User: How can a helical binder cover an oily patch of protein surface while also accommodating the charged side chains around it? The target is a GIY-YIG domain-containing protein from Actinomycetes, and the starting design is a 73-residue minibinder.

Target: MAFTYILECADGSYYVGSTTDLERRVAQHAAGEGAAYTRRRRPVKLAWSMQMDSIAEAYYLEKKLQGWSRAKRRCVVEGRYADLKSNMKE

Starting design: NEEEEREEEDIVTLALILFARFRRSGDREVLKLAIEVLSEARPKDPEHKRIIRRIRNFVRRALKRLEEGGEEQ

Folding the sequences together gives this model.
């Protein structure tokens, strides 16, 4: 069981990650033990997560979301999928 | 060109997100959007083709079940 997740940092930026233990990983980020990026931008909040079939799929989605603009990631966080589709093709 | 490749990658990524959300929630609006996205997906990359085929198969079964449930209207 695996997850792709997005944290919202104190400066409004997003951090995208993947993990097999979401609660533990989020706690690590909150404690400043996760990554340098999030440590310097605490407090962080779990803004979005999605359970994936495997860690390989979770990592695939992580890398794709990391390549997306902040505006697209914001659409994901806010559940605005119709807006997201419009931004891709139109 | 690069824009076309990026668009293929983006639409496959969106299809994956909608698929995962629909599996969990059963939200009919999410299913409707997934169908629209799948109808526009024309992947050339073999991995993207596999992902889209998997999602299309799932959506087809979901639609069939909904049709059976709504047949008595």
């Amino acid at each position: 069981m695996a997850f792709t997740y997005i944290l919202e940092c104190a400066d409004g930026s997003y951090y995208v990650g993947s993990t097999t233990d979401l609660e533990r990983r989020v706690a690590q980020h909150a404690a400043g033990e996760g990554a340098a990026y999030t440590r310097r931008r605490r407090p962080v909040k779990l803004a979005w997560s999605m359970q994936m079939d495997s860690i390989a799929e979770a990592y695939y989605l992580e890398k794709k979301l990391q390549g997306w603009s902040r505006a697209k990631r914001r659409c994901v966080v806010e559940g605005r999928y119709a807006d997201l589709k419009s931004n891709m093709k139109e | 060109n690069e824009e076309e490749e990026r668009e293929e990658e983006d639409i496959v990524t969106l299809a994956l997100i909608l698929f995962a959300r629909f599996r969990r929630s059963g939200d009919r609006e999410v299913l409707k959007l997934a169908i629209e996205v799948l109808s526009e997906a024309r992947p050339k990359d073999p991995e993207h083709k596999r992902i889209i085929r998997r999602i299309r198969n799932f959506v087809r079964r979901a639609l069939k079940r909904l049709e059976e449930g709504g047949e008595e209207q």

Expert: It has to match greasy surfaces closely without stranding charges away from water. This site mixes methionines, leucines and aromatic rings with lysines and acids, and the binder's first helix supplies most of the starting contacts. All structures and outcomes here are computed, not measured, and may be mistaken.

User: What does R24→Q + E40→M do to the starting design?

Expert: Predicted binding is improved, making this the running best. In helix 1, R24 only grazed target Q51, whereas glutamine hydrogen-bonds to that strand residue's backbone. In helix 2, M40 trades a salt bridge with target K85 for nonpolar contact with K85 and M88, plausibly exploiting the lysine's greasy stem. Either edit could be responsible.

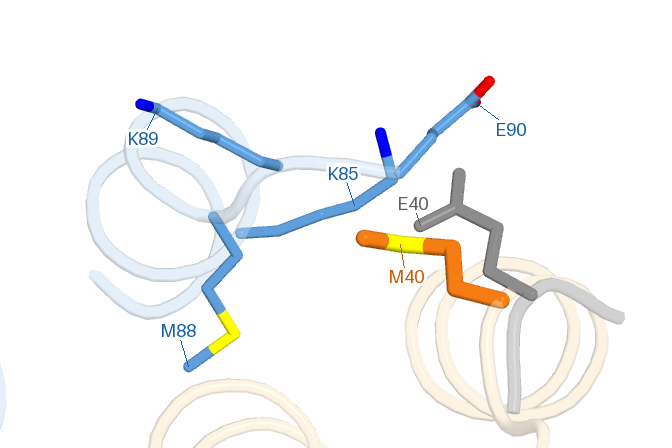
E40→M beside target K85, M88, K89 and E90, with the old side chain gray, the new one orange and target residues blue. These views use one predicted model apiece and draw its polar contacts as dashes; some don't hold up in repeat predictions, and the text doesn't count them.

User: And E7→R + F19→K, both in helix 1?

Expert: This candidate outperforms the running best in silico and replaces it. E7 lay against target K89, while arginine hydrogen-bonds to the backbone of target M88. F19 had no lasting partner, but lysine forms salt bridges with target D53 and E57, which binder R54 gives up. A positive charge seems suited to that acidic patch, though the edits share the credit.

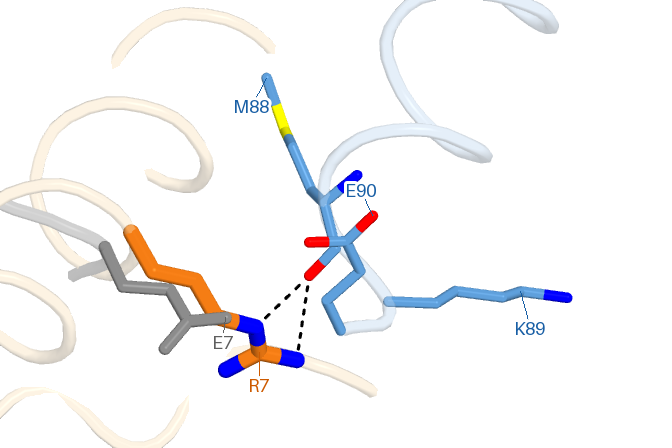
E7→R near target M88, K89 and E90.

User: What about E9→K + L16→A?

Expert: Predicted binding is reduced, so neither edit stays. E9 paired with target K64, and lysine, which carries the same charge as K64, loses that contact. Alanine is too short to reach target M52, E57 and Y60 as L16 did. Binder K19 also loses its salt bridges.

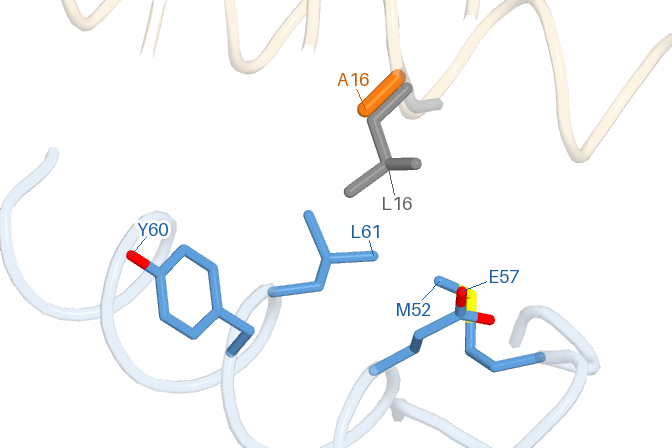
L16→A with target M52, E57, Y60 and L61.

User: How does L16→E + R23→Y fare?

Expert: It underperforms in silico and is dropped. Glutamate keeps none of leucine's contacts, perhaps because it brings an acid to a largely nonpolar spot beside target E57. Tyrosine cannot replace R23's salt bridge to target D53, and binder K19 again lets go of the acidic patch.

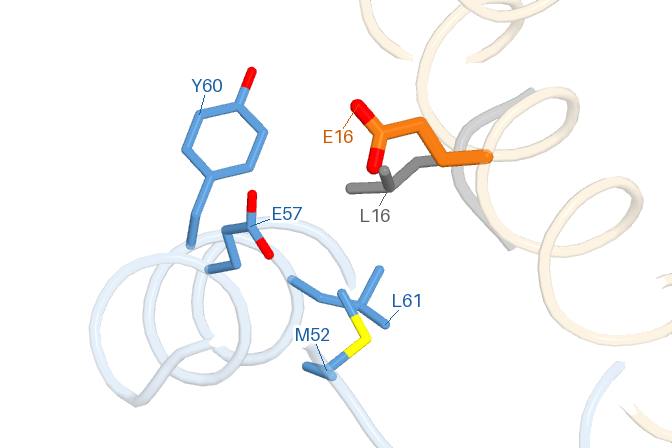
L16→E facing target M52, E57, Y60 and L61.

User: What happens with V12→S + H48→K?

Expert: Predicted binding is essentially unchanged, and the running best stands. V12 in helix 1 and H48 in helix 3 only brushed target Y60, and their replacements hold no lasting contact. There was apparently little to lose.

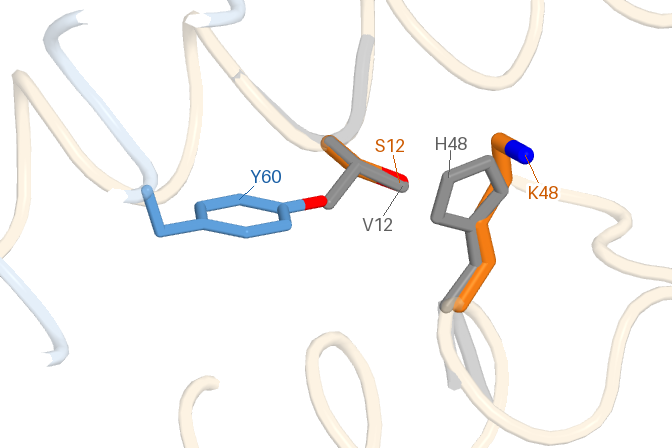
V12→S and H48→K around target Y60.

User: And two isoleucines shortened, I17→V + I51→V?

Expert: The modelled interface deteriorates, so the pair is set aside. I17 sat among target M50, L61, W68 and Y81, but valine reaches only L61 and Y81. Binder R21 also loses its hydrogen bond to Y81. In helix 3, V51 still meets target Y60, so an underfilled hollow at position 17 is the likelier explanation.

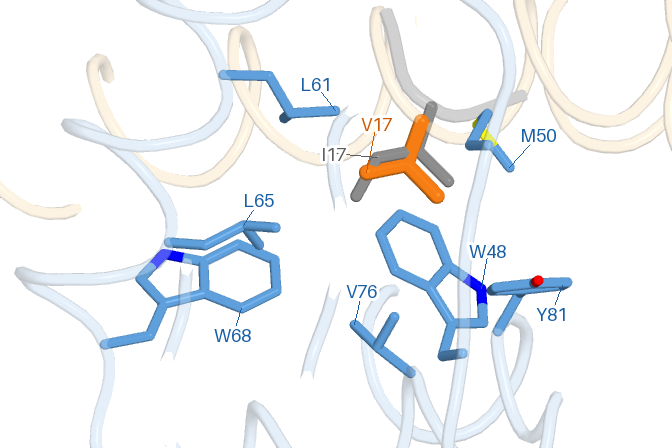
I17→V among target W48, M50, L61, L65, W68, V76 and Y81.

User: What does L14→N + I17→S + K19→R give?

Expert: This candidate is far less likely to bind, by the model, and is discarded. No reliable bound arrangement emerges, so its contacts are unknown. L14 had rested against target Y81, L84, K85 and M88. Making both it and I17 polar probably removes much of the oily contact surface. R19 keeps its positive charge, but its effect cannot be separated.

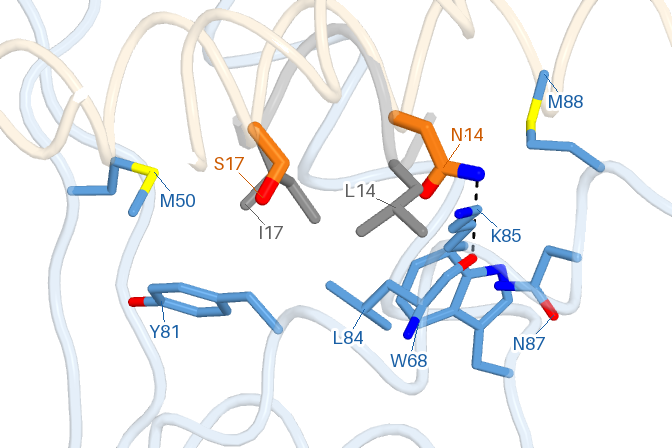
L14→N and I17→S with target M50, W68, Y81, L84, K85, N87 and M88.

User: How about I17→R + R21→I?

Expert: Predicted binding is sharply reduced, and the running best is kept. The model cannot place this binder with any certainty. Arginine at 17 would push a charge into hydrophobic surroundings, a plausible cause. Isoleucine at 21 also cannot make the hydrogen bond to target Y81 that R21 made while lying against target M50.

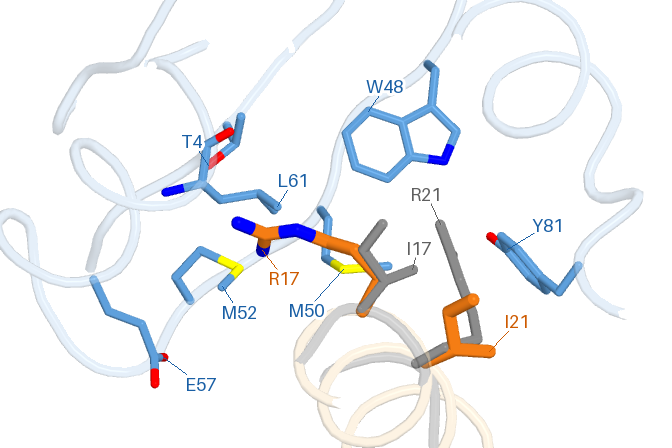
I17→R and R21→I laid onto the earlier design's pose, near target M50, M52, E57, L61 and Y81.

User: And R21→K + I51→V?

Expert: The modelled interface improves, giving a new running best. K21 still touches target M50 and now lies against Y81 instead of hydrogen-bonding to it. V51 retains target Y60. Binder L16 gains target L61, while I17 loses M50 and W68, so the contacts don't clearly explain the gain. Valine at 51 appears tolerable, which further implicates I17→V in the earlier setback.

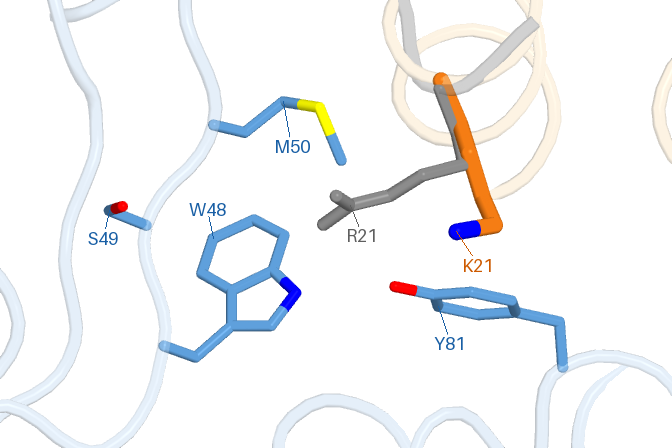
R21→K beside target W48, S49, M50 and Y81.

User: What about H48→D + E68→Q, in helix 3?

Expert: By the model, binding is about as likely as before, and neither edit is adopted. Where histidine skimmed target Y60 and K64, aspartate hydrogen-bonds to Y60 and forms a salt bridge with K64. Binder E9 and L33 lose some packing, which may offset this. Binder position 68 has no stable partner either way.

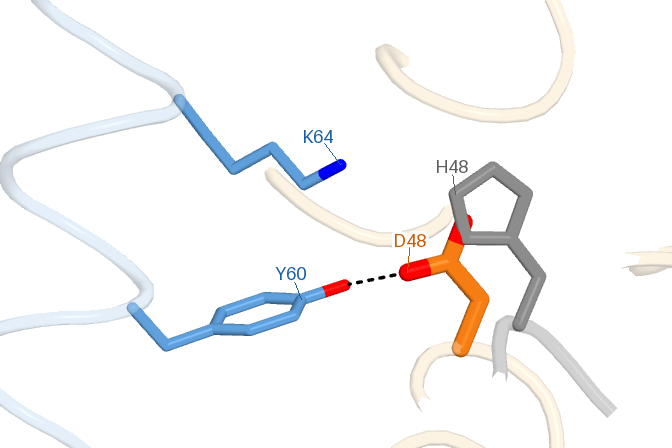
H48→D next to target Y60 and K64.

User: What comes of I17→Q + Q24→S + E47→V?

Expert: The combination is predicted to diminish binding and is not kept. Glutamine retains target L61 and Y81 and adds M50, but its polar amide may sit poorly there. S24 loses a faint touch on target M50 and Q51. In helix 3, V47 gives up E47's hydrogen bond and packing with target Y60. Binder L16, K21 and V51 shed contacts too, so the blame is hard to place.

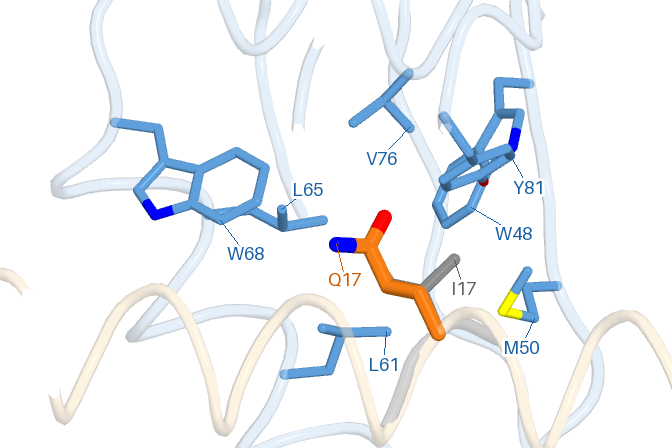
I17→Q surrounded by target M50, L61, L65, W68 and Y81.

User: And R6→A + L14→E?

Expert: It underperforms by a wide margin in silico, leaving the running best in place. Alanine removes a positive charge close to target K72, which ought to help. E14 forms a salt bridge with K72 and touches target W68, L84 and M88, but abandons Y81 and K85. Binder R7 and D10 lose their hold on M88. Burying an acid where leucine sat probably costs more than the bridge repays.

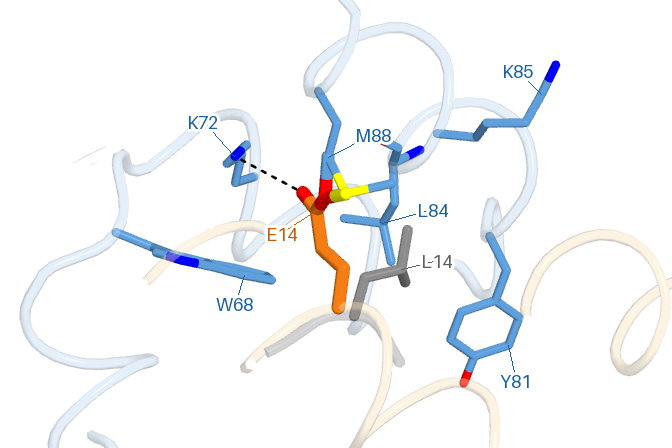
L14→E with target W68, K72, Y81, L84, K85 and M88.

User: How does E9→R + E47→L compare?

Expert: This candidate is less likely to bind, by the model, and is left behind. R9 merely grazes target K64, with a like charge replacing the salt bridge. L47 loses glutamate's hydrogen bond and contact with target Y60. Either loss could matter, and renewed contact between binder I17 and target W68 does not make up for them.

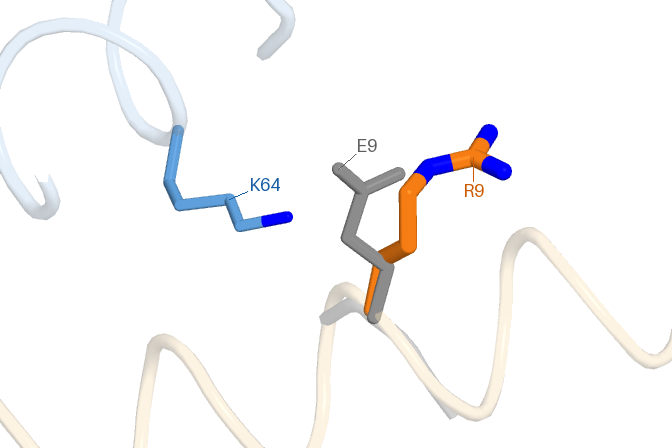
E9→R beside target K64.

User: What about R6→L + R7→F + E36→N?

Expert: The modelled interface deteriorates markedly, so all three are rejected. L6 removes the like charge near target K72 but finds no partner. F7 leans on target M88, losing arginine's backbone hydrogen bond there and its contact with E90. In helix 2, N36 touches target K85 without E36's salt bridge. These polar links may matter, although binder M40 and V51 lose packing as well.

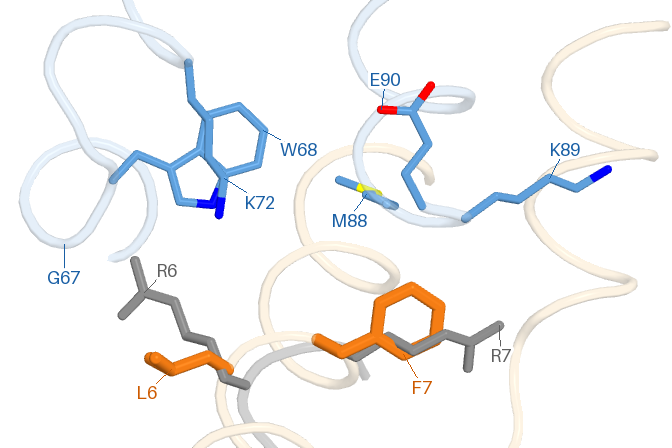
R6→L and R7→F near target W68, K72, M88, K89 and E90.

User: And E9→A + I17→P?

Expert: The pair is predicted to diminish binding greatly and is discarded. No trustworthy complex emerges. Alanine cannot pair with target K64, but proline is the stronger suspect. It lacks a backbone hydrogen-bond donor and could kink helix 1 just where I17 meets target L61 and Y81.

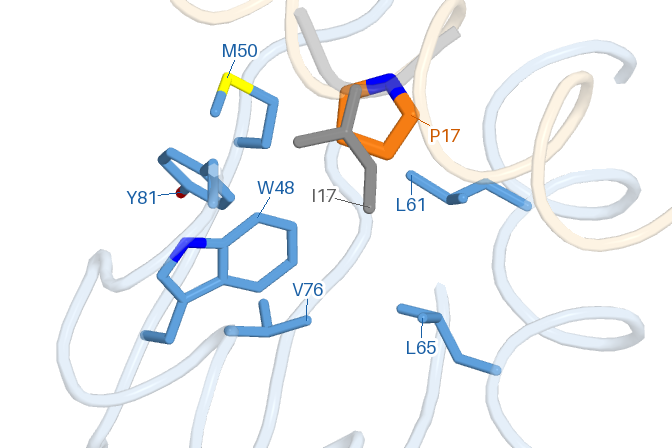
I17→P laid onto the earlier design's pose, among target W48, M50, L61, L65, V76 and Y81.

User: What does N1→S + E9→S + R23→K do?

Expert: It is predicted to boost binding and becomes the running best. S9 swaps the salt bridge with target K64 for a hydrogen bond, so an acid is not required there. K23 keeps the bridge to target D53, and position 1 remains uninvolved. Elsewhere, binder H48 gains a hydrogen bond to K64, and binder R42 pairs with target E90. These additions may explain the gain, but no edit is isolated.

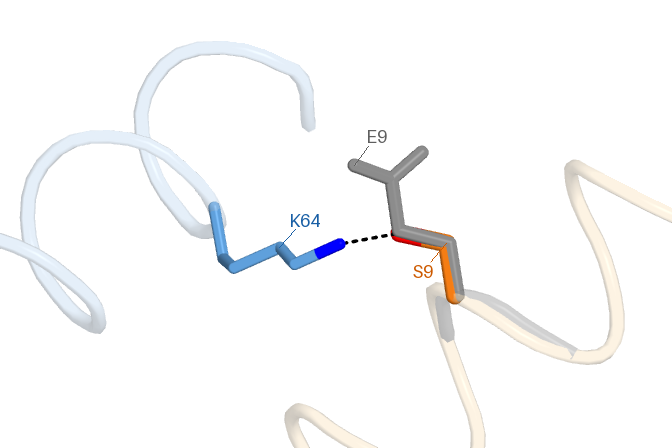
E9→S beside target K64.

User: And H48→D + G70→L?

Expert: Predicted binding is about the same, so the running best stays. D48 exchanges histidine's hydrogen bond to target K64 for a salt bridge and also hydrogen-bonds to target Y60. Meanwhile, binder R42 loses target E90, and binder K21 loses target M50. Neither glycine nor leucine at 70 engages the target. Again, added polar contacts at 48 bring no net gain.

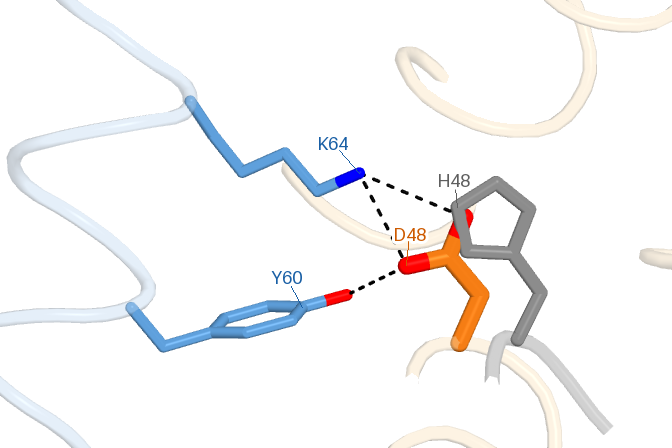
H48→D facing target Y60 and K64.

User: Which design comes out best overall?

Expert: It is the one carrying N1→S + E7→R + E9→S + F19→K + R21→K + R23→K + R24→Q + E40→M + I51→V. It far outperforms the starting design in silico, and its interface is predicted with confidence.

Final design: SEEEERRESDIVTLALILKAKFKQSGDREVLKLAIEVLSMARPKDPEHKRVIRRIRNFVRRALKRLEEGGEEQ

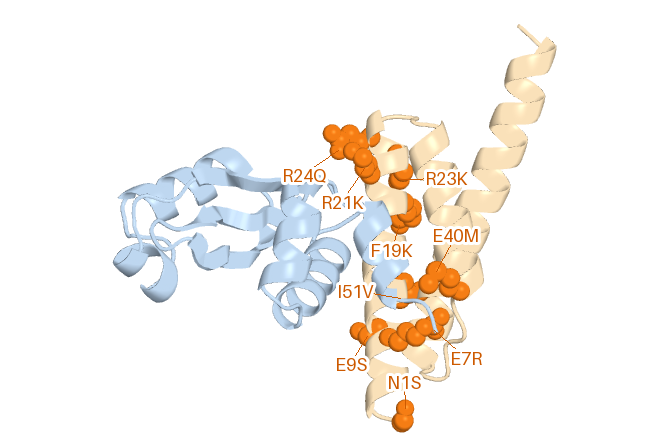
The final complex, with the target pale blue, the binder pale orange and side chains that differ from the start as orange spheres.

User: What does this target want from a binder?

Expert: The predictions favor an intact first helix with a bulky hydrophobic face. Binder L14 covers target Y81, L84, K85 and M88, L16 covers M52, E57, Y60 and L61, and I17 meets L61 and Y81. From helix 2, binder L33, V37 and M40 gather around target K85.

Around that core, they favor complementary polar groups: lysines at binder 19 and 23 for target D53 and E57, arginine at 7 for the M88 backbone and E90, and acids at 10 and 36 for K72 and K85. Serine or glutamate at 9 suits target K64, lysine at 21 lies against M50 and Y81, and glutamate at 47 meets Y60. Position 48 appears permissive.

Because the edits came in groups, these preferences are inferences. The predictions argue against shorter, polar or charged replacements at 14, 16 and 17, proline in the middle of helix 1, a positive charge at 9, and greasy replacements for the polar side chains at 7 and 47.